Client: The target is a DUF11 domain-containing protein from Crossiella.

Target sequence: MRKLALTAIGLTVLAVTAPVANAAPALQWDIAMASNVTDIQAYNGEAFNFELTVTNLGTESGSVGAVHAPRVKGLKLTATGEGWDCVPEPSEPWSFFCMNQVNLQHGQSLPKITVTGVTDGSTSHTFIPVTADGHRRSEQNHTNNVVNIQVTSYDH

Starting minibinder: MPHLDFLRFLLAKAKANGDPELTLFIARSFLRAFYGRSLDRARAAIRALIAEAVDDPDARRRVLDAFDRFVDNGDHMKDFPYPPGAEVVPPDDD

The predicted pose of the binder on its target:
Amino acid sequence: MRKLALTAIGLTVLAVTAPVANAAPALQWDIAMASNVTDIQAYNGEAFNFELTVTNLGTESGSVGAVHAPRVKGLKLTATGEGWDCVPEPSEPWSFFCMNQVNLQHGQSLPKITVTGVTDGSTSHTFIPVTADGHRRSEQNHTNNVVNIQVTSYDH
Amino acid sequence: MPHLDFLRFLLAKAKANGDPELTLFIARSFLRAFYGRSLDRARAAIRALIAEAVDDPDARRRVLDAFDRFVDNGDHMKDFPYPPGAEVVPPDDD
């Protein structure tokens, strides 16, 4: 019967030809973050903004436990986003802290966080380090869950 | 107090989700919000909030024990590594 020969050929070819180009197995806990911009020019006292997108690249599902930035000299930041619970004002130790408790599946992204900032003129160049953390366990890939936003500010 | 109100809000959502690991994560994240000269008072306040947020006695004990280990091991000092060049404002003494 040709059915047996076709079945054996089909199964064997698919199993043998599976790409071996797969990287190391995906990590259990891998929250990735990107910003739409990494270099901002602003006049002191004028609002600027940027947008953060968080994606679960880990094989385990889970909530994004935190997206946060420290207080930075000369800089006031606030953050909002649909489905994100963010501190209502900058507070020690954060400029902003946001959490999203929706269970995020592998490969899914959350709605963006919009960060609004204002500089006060005490510095002309600074950085905003932003970190995203998953809720269950320590982040296993520390190369993709941090962005560093450069801000250059000017007097009028 | 704004930290406590927001912390309670997050913990109420975590309780509704029935996820003690999320409760632990929230508690650890906010320890530094009470950071100052009295880690013991911050620890006690957050332990009380954990006890309110976790109804199951075995889960409550596990979360409290994990939180205590997190503090005892000094892990709370490692949560927010920032790259060089950022002028992070130190905690106010006032």

Consultant: Every structure and outcome here is predicted, and nothing is measured.

Client: Does Tyr82Phe leave the binder binding better or worse than the starting design?

Consultant: Neither; predicted binding is about equal, so the start remains the running best. The ring keeps the target's Pro129 but loses Pro70 and the hydrogen bond to His68, suggesting the hydroxyl is dispensable here.

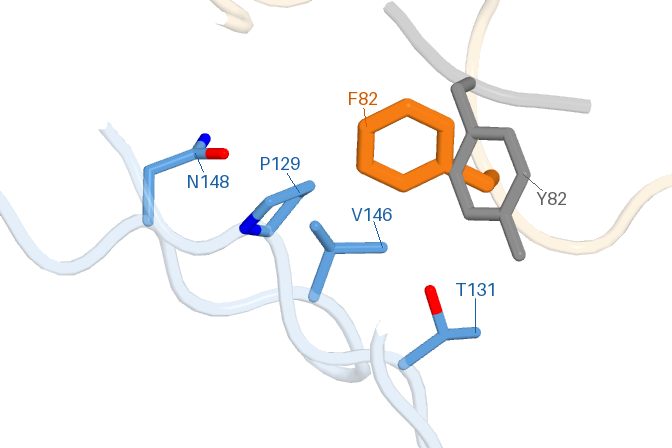
Tyr82Phe near target Pro129 and Thr131, with the old binder overlaid on the new pose, the old side chain gray, the new orange and target residues blue. Only one of the repeated predictions is pictured each time, with dashes for its possible hydrogen bonds; only those that persist from model to model count as bonds in the text.

Client: Do Phe9Tyr and Phe30Tyr together favor or disfavor binding?

Consultant: They probably disfavor it, as modelled, and are dropped. In the first helix, Tyr9 adds a hydrogen bond to the target's Asp85. In the second, Tyr30 keeps target Trp94 but loses Phe97. The binder's Asn17 also loses its hydrogen bond to target Gln101.

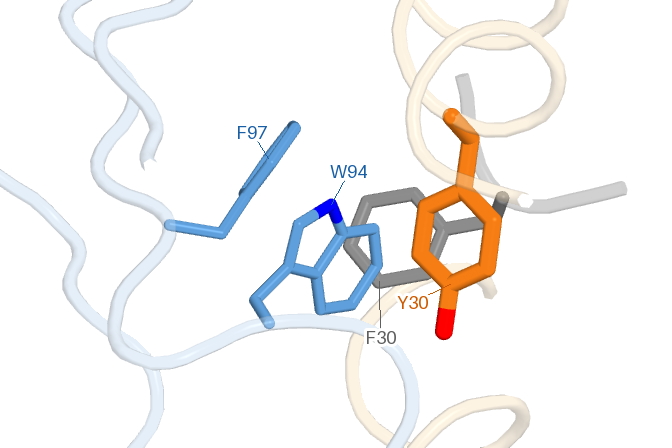
Phe30Tyr beside target Trp94 and Phe97.

Client: What's the binding verdict on Phe30Leu with Arg32Lys?

Consultant: Unfavorable: much weaker predicted binding, with no reliable pose. Phe30 lies against the target's Trp94 and Phe97, while Arg32 only grazes Pro93. Losing the ring is the likelier cause, though neither mutation is isolated.

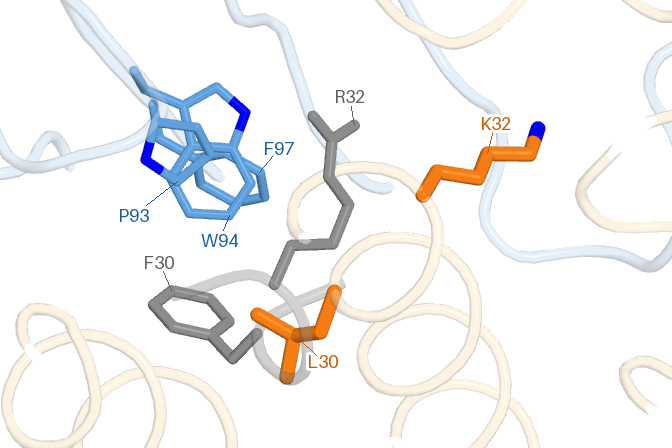
Phe30Leu and Arg32Lys near target Pro93, Trp94 and Phe97.

Client: Tell me whether Lys13Met, Ala14Gly and Phe80Tyr leave binding better or worse.

Consultant: Far worse in the prediction, and the binder cannot be placed with confidence. Methionine cannot replace Lys13's salt bridge to target Asp85, glycine may loosen the first helix, and Tyr80 adds a hydroxyl to a loop ring that meets target His68 and Trp94. Any could contribute.

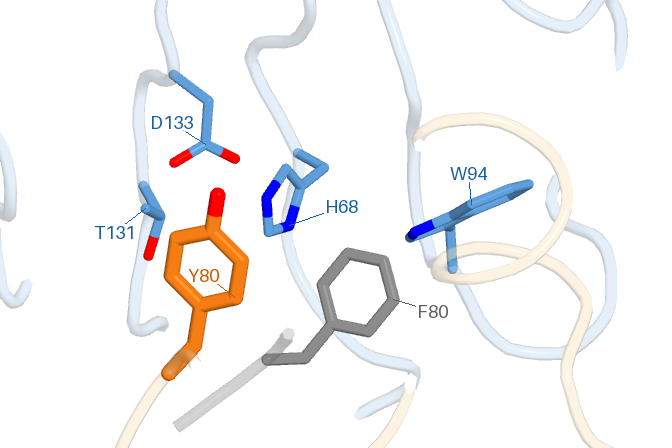
Phe80Tyr, overlaid on the earlier pose, near target His68 and Trp94.

Client: Comment on whether Pro81Asn favors or disfavors binding.

Consultant: It favors predicted binding and becomes the running best. Pro81 only brushes the target's Thr131, whereas Asn81 makes a backbone hydrogen bond to it. The binder's Pro84 gains another, to target Asn148. Replacing proline frees a backbone NH and may let the loop settle closer.

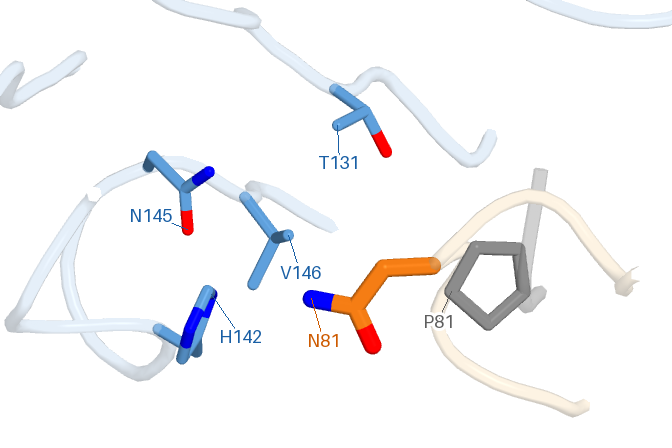
Pro81Asn near target Thr131, His142, Asn145 and Val146.

Client: What's the verdict on Phe6Pro with Lys15Arg?

Consultant: Favorable: stronger computed binding, so both join the running best. Phe6 covers target residues Asp85 to Pro88; the smaller Pro6 touches Val87 and Ser91. The binder's Phe9 and Leu10 gain contact with target Val87, while two backbone bonds to target Gln101 disappear, suggesting the first helix reseats. Position 15 makes no lasting contact, but its contribution cannot be excluded.

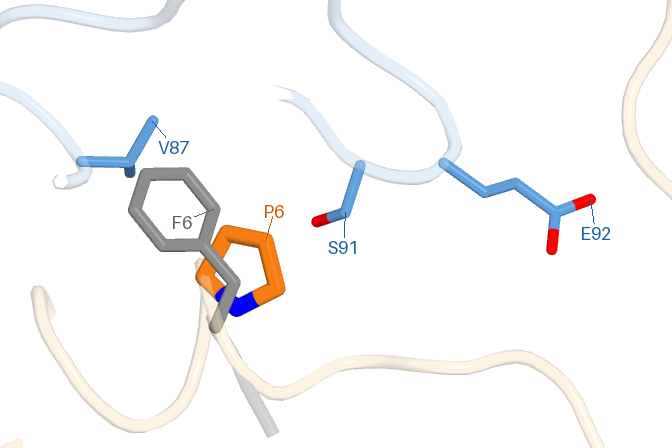
Phe6Pro near target Val87, Ser91 and Glu92, with the old binder overlaid on the new pose.

Client: Is binding better or worse with Ser29Lys and Pro91Glu?

Consultant: Far worse, as predicted. Lys29 keeps the target's Phe97, reaches His68 and forms a salt bridge with Asp133, but the binder's Phe80 loses His68. Glu91 puts an acid against target Glu92. Crowding or charge repulsion may outweigh the gains.

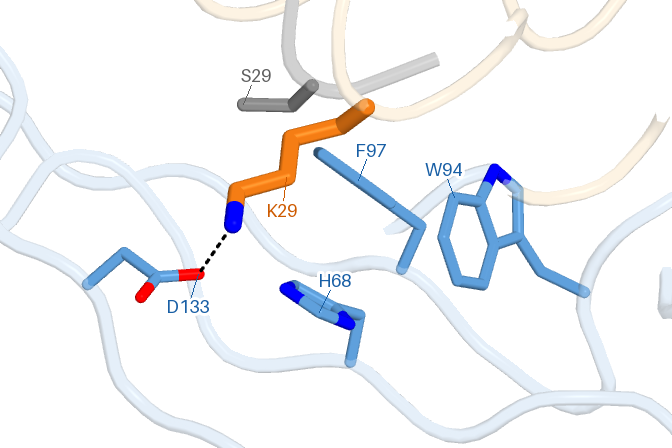
Ser29Lys among target His68, Trp94, Phe97 and Asp133.

Client: Do Arg28Glu and Ala86Trp favor binding or disfavor it?

Consultant: They strongly disfavor modelled binding. Glu28 turns a like-charge encounter with target Arg137 into a salt bridge. With bulky Trp86 in the tail, however, Glu87 loses its backbone hydrogen bond to target Lys73, and Val88 leaves target Pro70. Disturbing the tail plausibly costs more than the bridge earns.

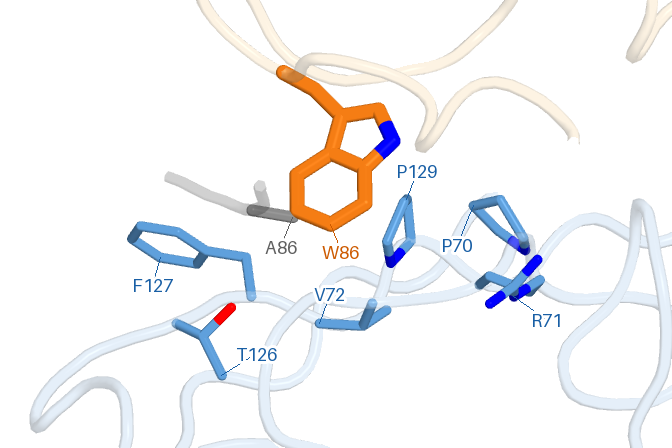
Ala86Trp near target Pro70, Val72, Phe127 and Pro129, with the old binder overlaid on the new pose.

Client: What's the verdict on Val89Tyr?

Consultant: Unfavorable: weaker predicted binding. Either tail residue bonds backbone to backbone with the target's Arg71 and rests against Val72 and Lys73, so the contacts don't explain the loss.

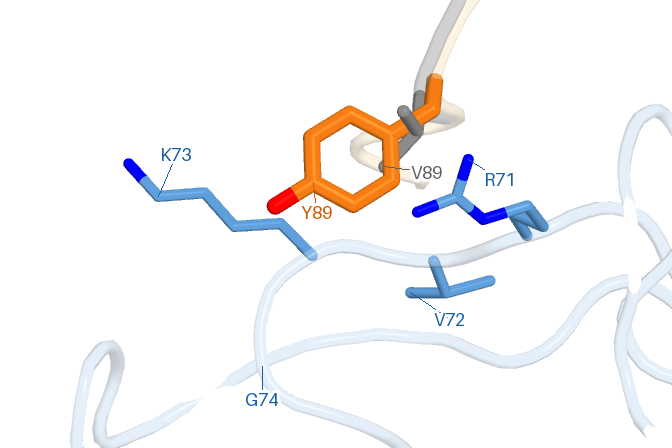
Val89Tyr beside target Arg71, Val72 and Lys73.

Client: Does the Glu87Gln variant bind better or worse than the running best?

Consultant: Neither; computed binding looks about equal, and Glu87 stays. The side chain shifts from the target's Lys73 to Thr123, while the backbone bond to Lys73 survives. The negative charge seems unnecessary.

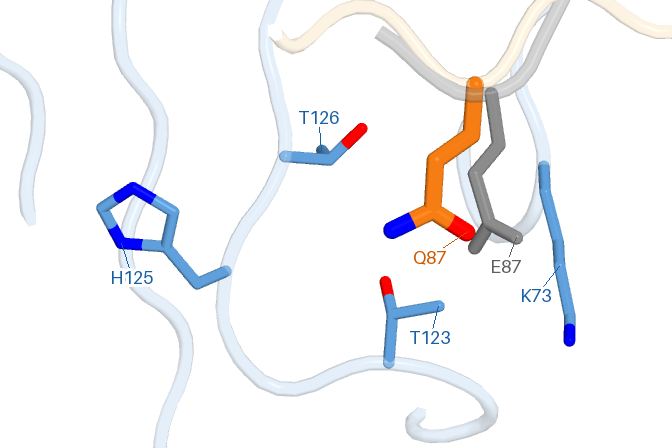
Glu87Gln near target Lys73 and Thr123.

Client: Comment on how Tyr82Trp with Glu87Arg affects binding.

Consultant: The pair is predicted to disfavor it heavily. Trp82 keeps the target's Pro70 and Pro129 and adds Trp94, but the binder's Phe80 loses target His68. Arg87 lets go of target Lys73, backbone bond included, perhaps through charge repulsion. Either mutation could be responsible.

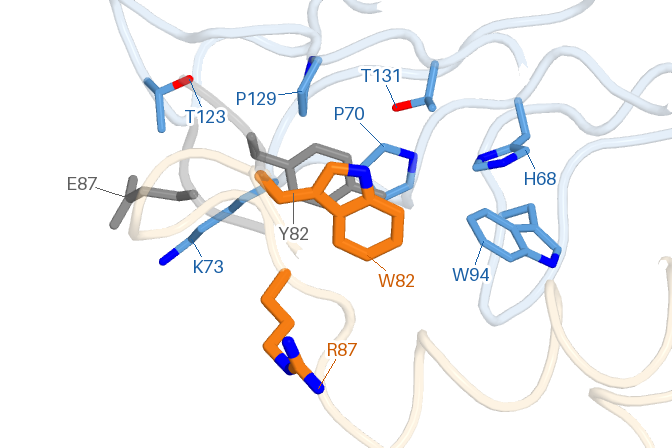
Tyr82Trp and Glu87Arg near target Pro70, Lys73, Trp94 and Pro129.

Client: What's the verdict on Leu22Met, Phe30Val and Pro91Lys?

Consultant: Unfavorable: weaker binding is expected. Met22, in the second helix, adds the target's Gly65 and His135. But Val30 retains only target Trp94, giving up Pro93 and Phe97, and Lys91 leaves target Glu92. This again hints that position 30 needs a ring.

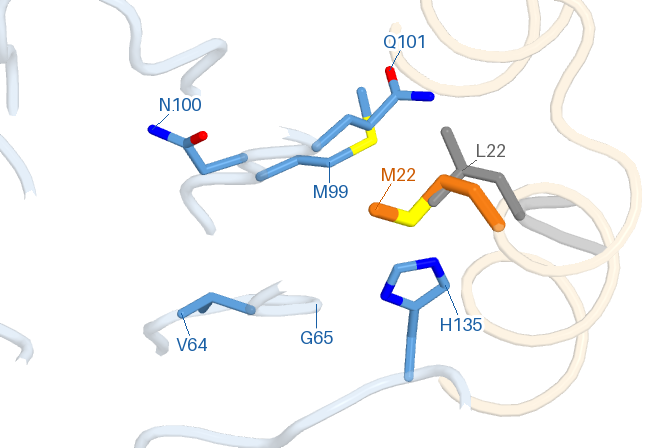
Leu22Met among target Gly65, Met99, Gln101 and His135.

Client: Do Lys13Arg and Glu87Tyr leave binding better or worse?

Consultant: Far worse, by prediction. Arg13 preserves the salt bridge to target Asp85, whereas Tyr87 loses the backbone bond to target Lys73, and the binder's Phe80 comes away from target His68 and Trp94. That points toward the tail without proving it.

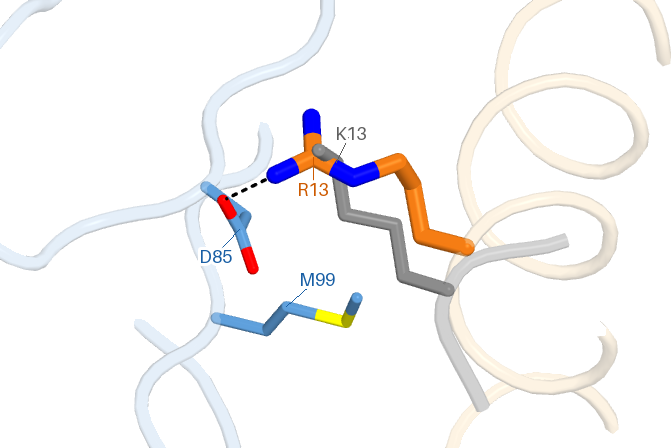
Lys13Arg beside target Asp85 and Met99.

Client: Do Phe25Tyr, Phe30Tyr and Val88Ile favor or disfavor binding?

Consultant: They favor modelled binding, and this variant becomes the running best. Tyr25, in the second helix, keeps most of the old ring's contacts and adds a hydrogen bond to target Asp133. Tyr30 holds target Pro93 and Trp94 but loses Phe97, and Ile88 stays on target Pro70. The new bond is an attractive explanation, though the credit belongs to the set.

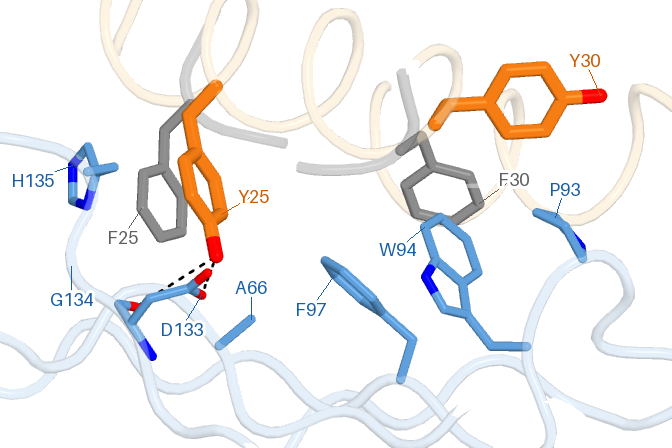
Phe25Tyr and Phe30Tyr near target Pro93, Trp94, Asp133 and His135.

Client: What's the verdict on Leu10Gln with Ile88Phe?

Consultant: Unfavorable: far weaker predicted binding, without a trustworthy pose. Leu10 sits among the target's Val87, Trp94, Phe97 and Met99, a hydrophobic patch that should suit polar glutamine poorly. Phe88 may also be too large against target Pro70.

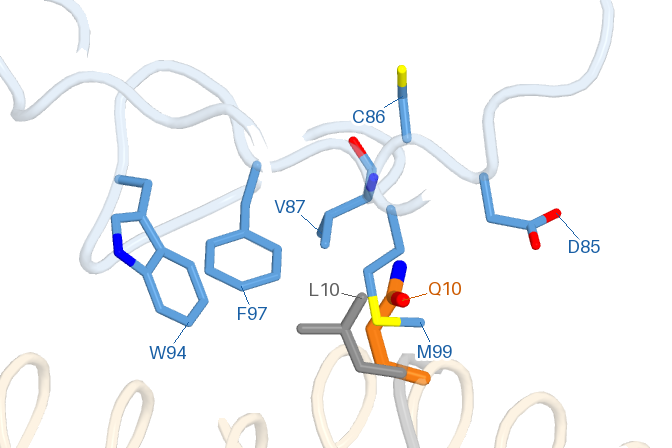
Leu10Gln, overlaid on the earlier pose, near target Val87, Trp94, Phe97 and Met99.

Client: Is binding better or worse with Asn17Glu, Ala33Gly and Val89Glu?

Consultant: Worse, as computed. Position 17 still only skims target Gln101, and Glu89 keeps the backbone bond to target Arg71. Gly33 largely gives up alanine's contact with target Pro93 and Trp94 and may destabilize the second helix. The binder's Phe9 also loses contacts, so the cause is uncertain.

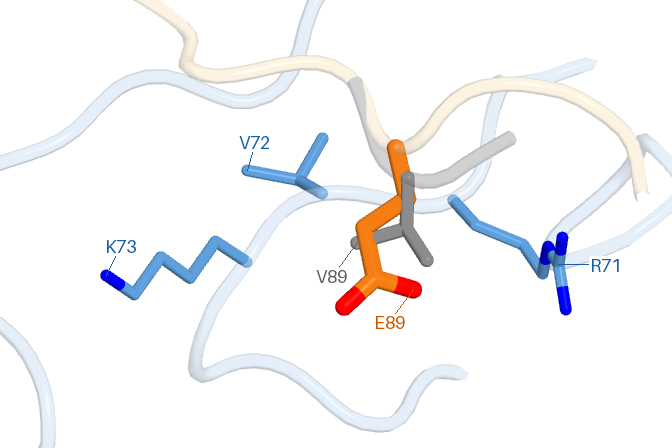
Val89Glu beside target Arg71, Val72 and Lys73.

Client: Which design is best overall?

Consultant: The one carrying Phe6Pro, Lys15Arg, Phe25Tyr, Phe30Tyr, Pro81Asn and Val88Ile. It is predicted to bind far better than the start, with a confidently modelled interface.

Its sequence: MPHLDPLRFLLAKARANGDPELTLYIARSYLRAFYGRSLDRARAAIRALIAEAVDDPDARRRVLDAFDRFVDNGDHMKDFNYPPGAEIVPPDDD

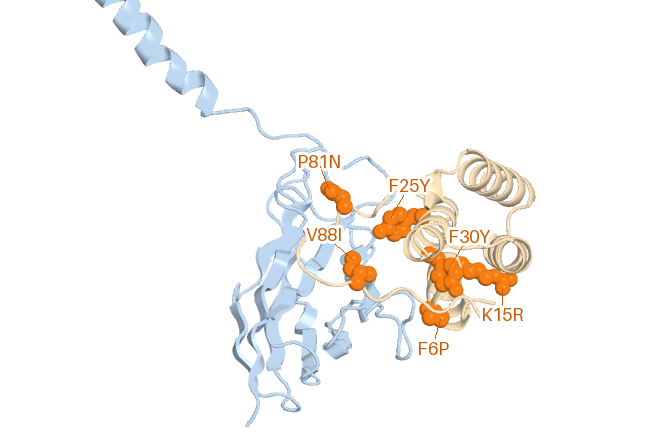
The final complex, with the target pale blue, the binder pale orange and side chains that differ from the start as orange spheres.

Client: What does this target want from a binder?

Consultant: The predictions favor two helices covering the target's Val87, Trp94, Phe97 and Met99. On the binder, that means hydrophobic residues at 9, 10, 22 and 26, an aromatic ring at 30, and compact Pro6, Ser29 and Ala33. Around these, a positive residue at 13 pairs with target Asp85, and Tyr25 with target Asp133.

In the binder's tail, they favor backbone hydrogen bonds, especially from 87 and 89 to the target's Lys73 and Arg71. Asparagine suits 81, tyrosine or phenylalanine 82, alanine 86, glutamate or glutamine 87, and branched aliphatic residues 88 and 89.

They argue against tyrosine at 89 and, less certainly because the mutations come in groups, tryptophan at 86, arginine or tyrosine at 87, lysine at 29, glutamine at 10, smaller residues at 30 and glycine in the helices. An added salt bridge does not appear to compensate for disturbing the tail.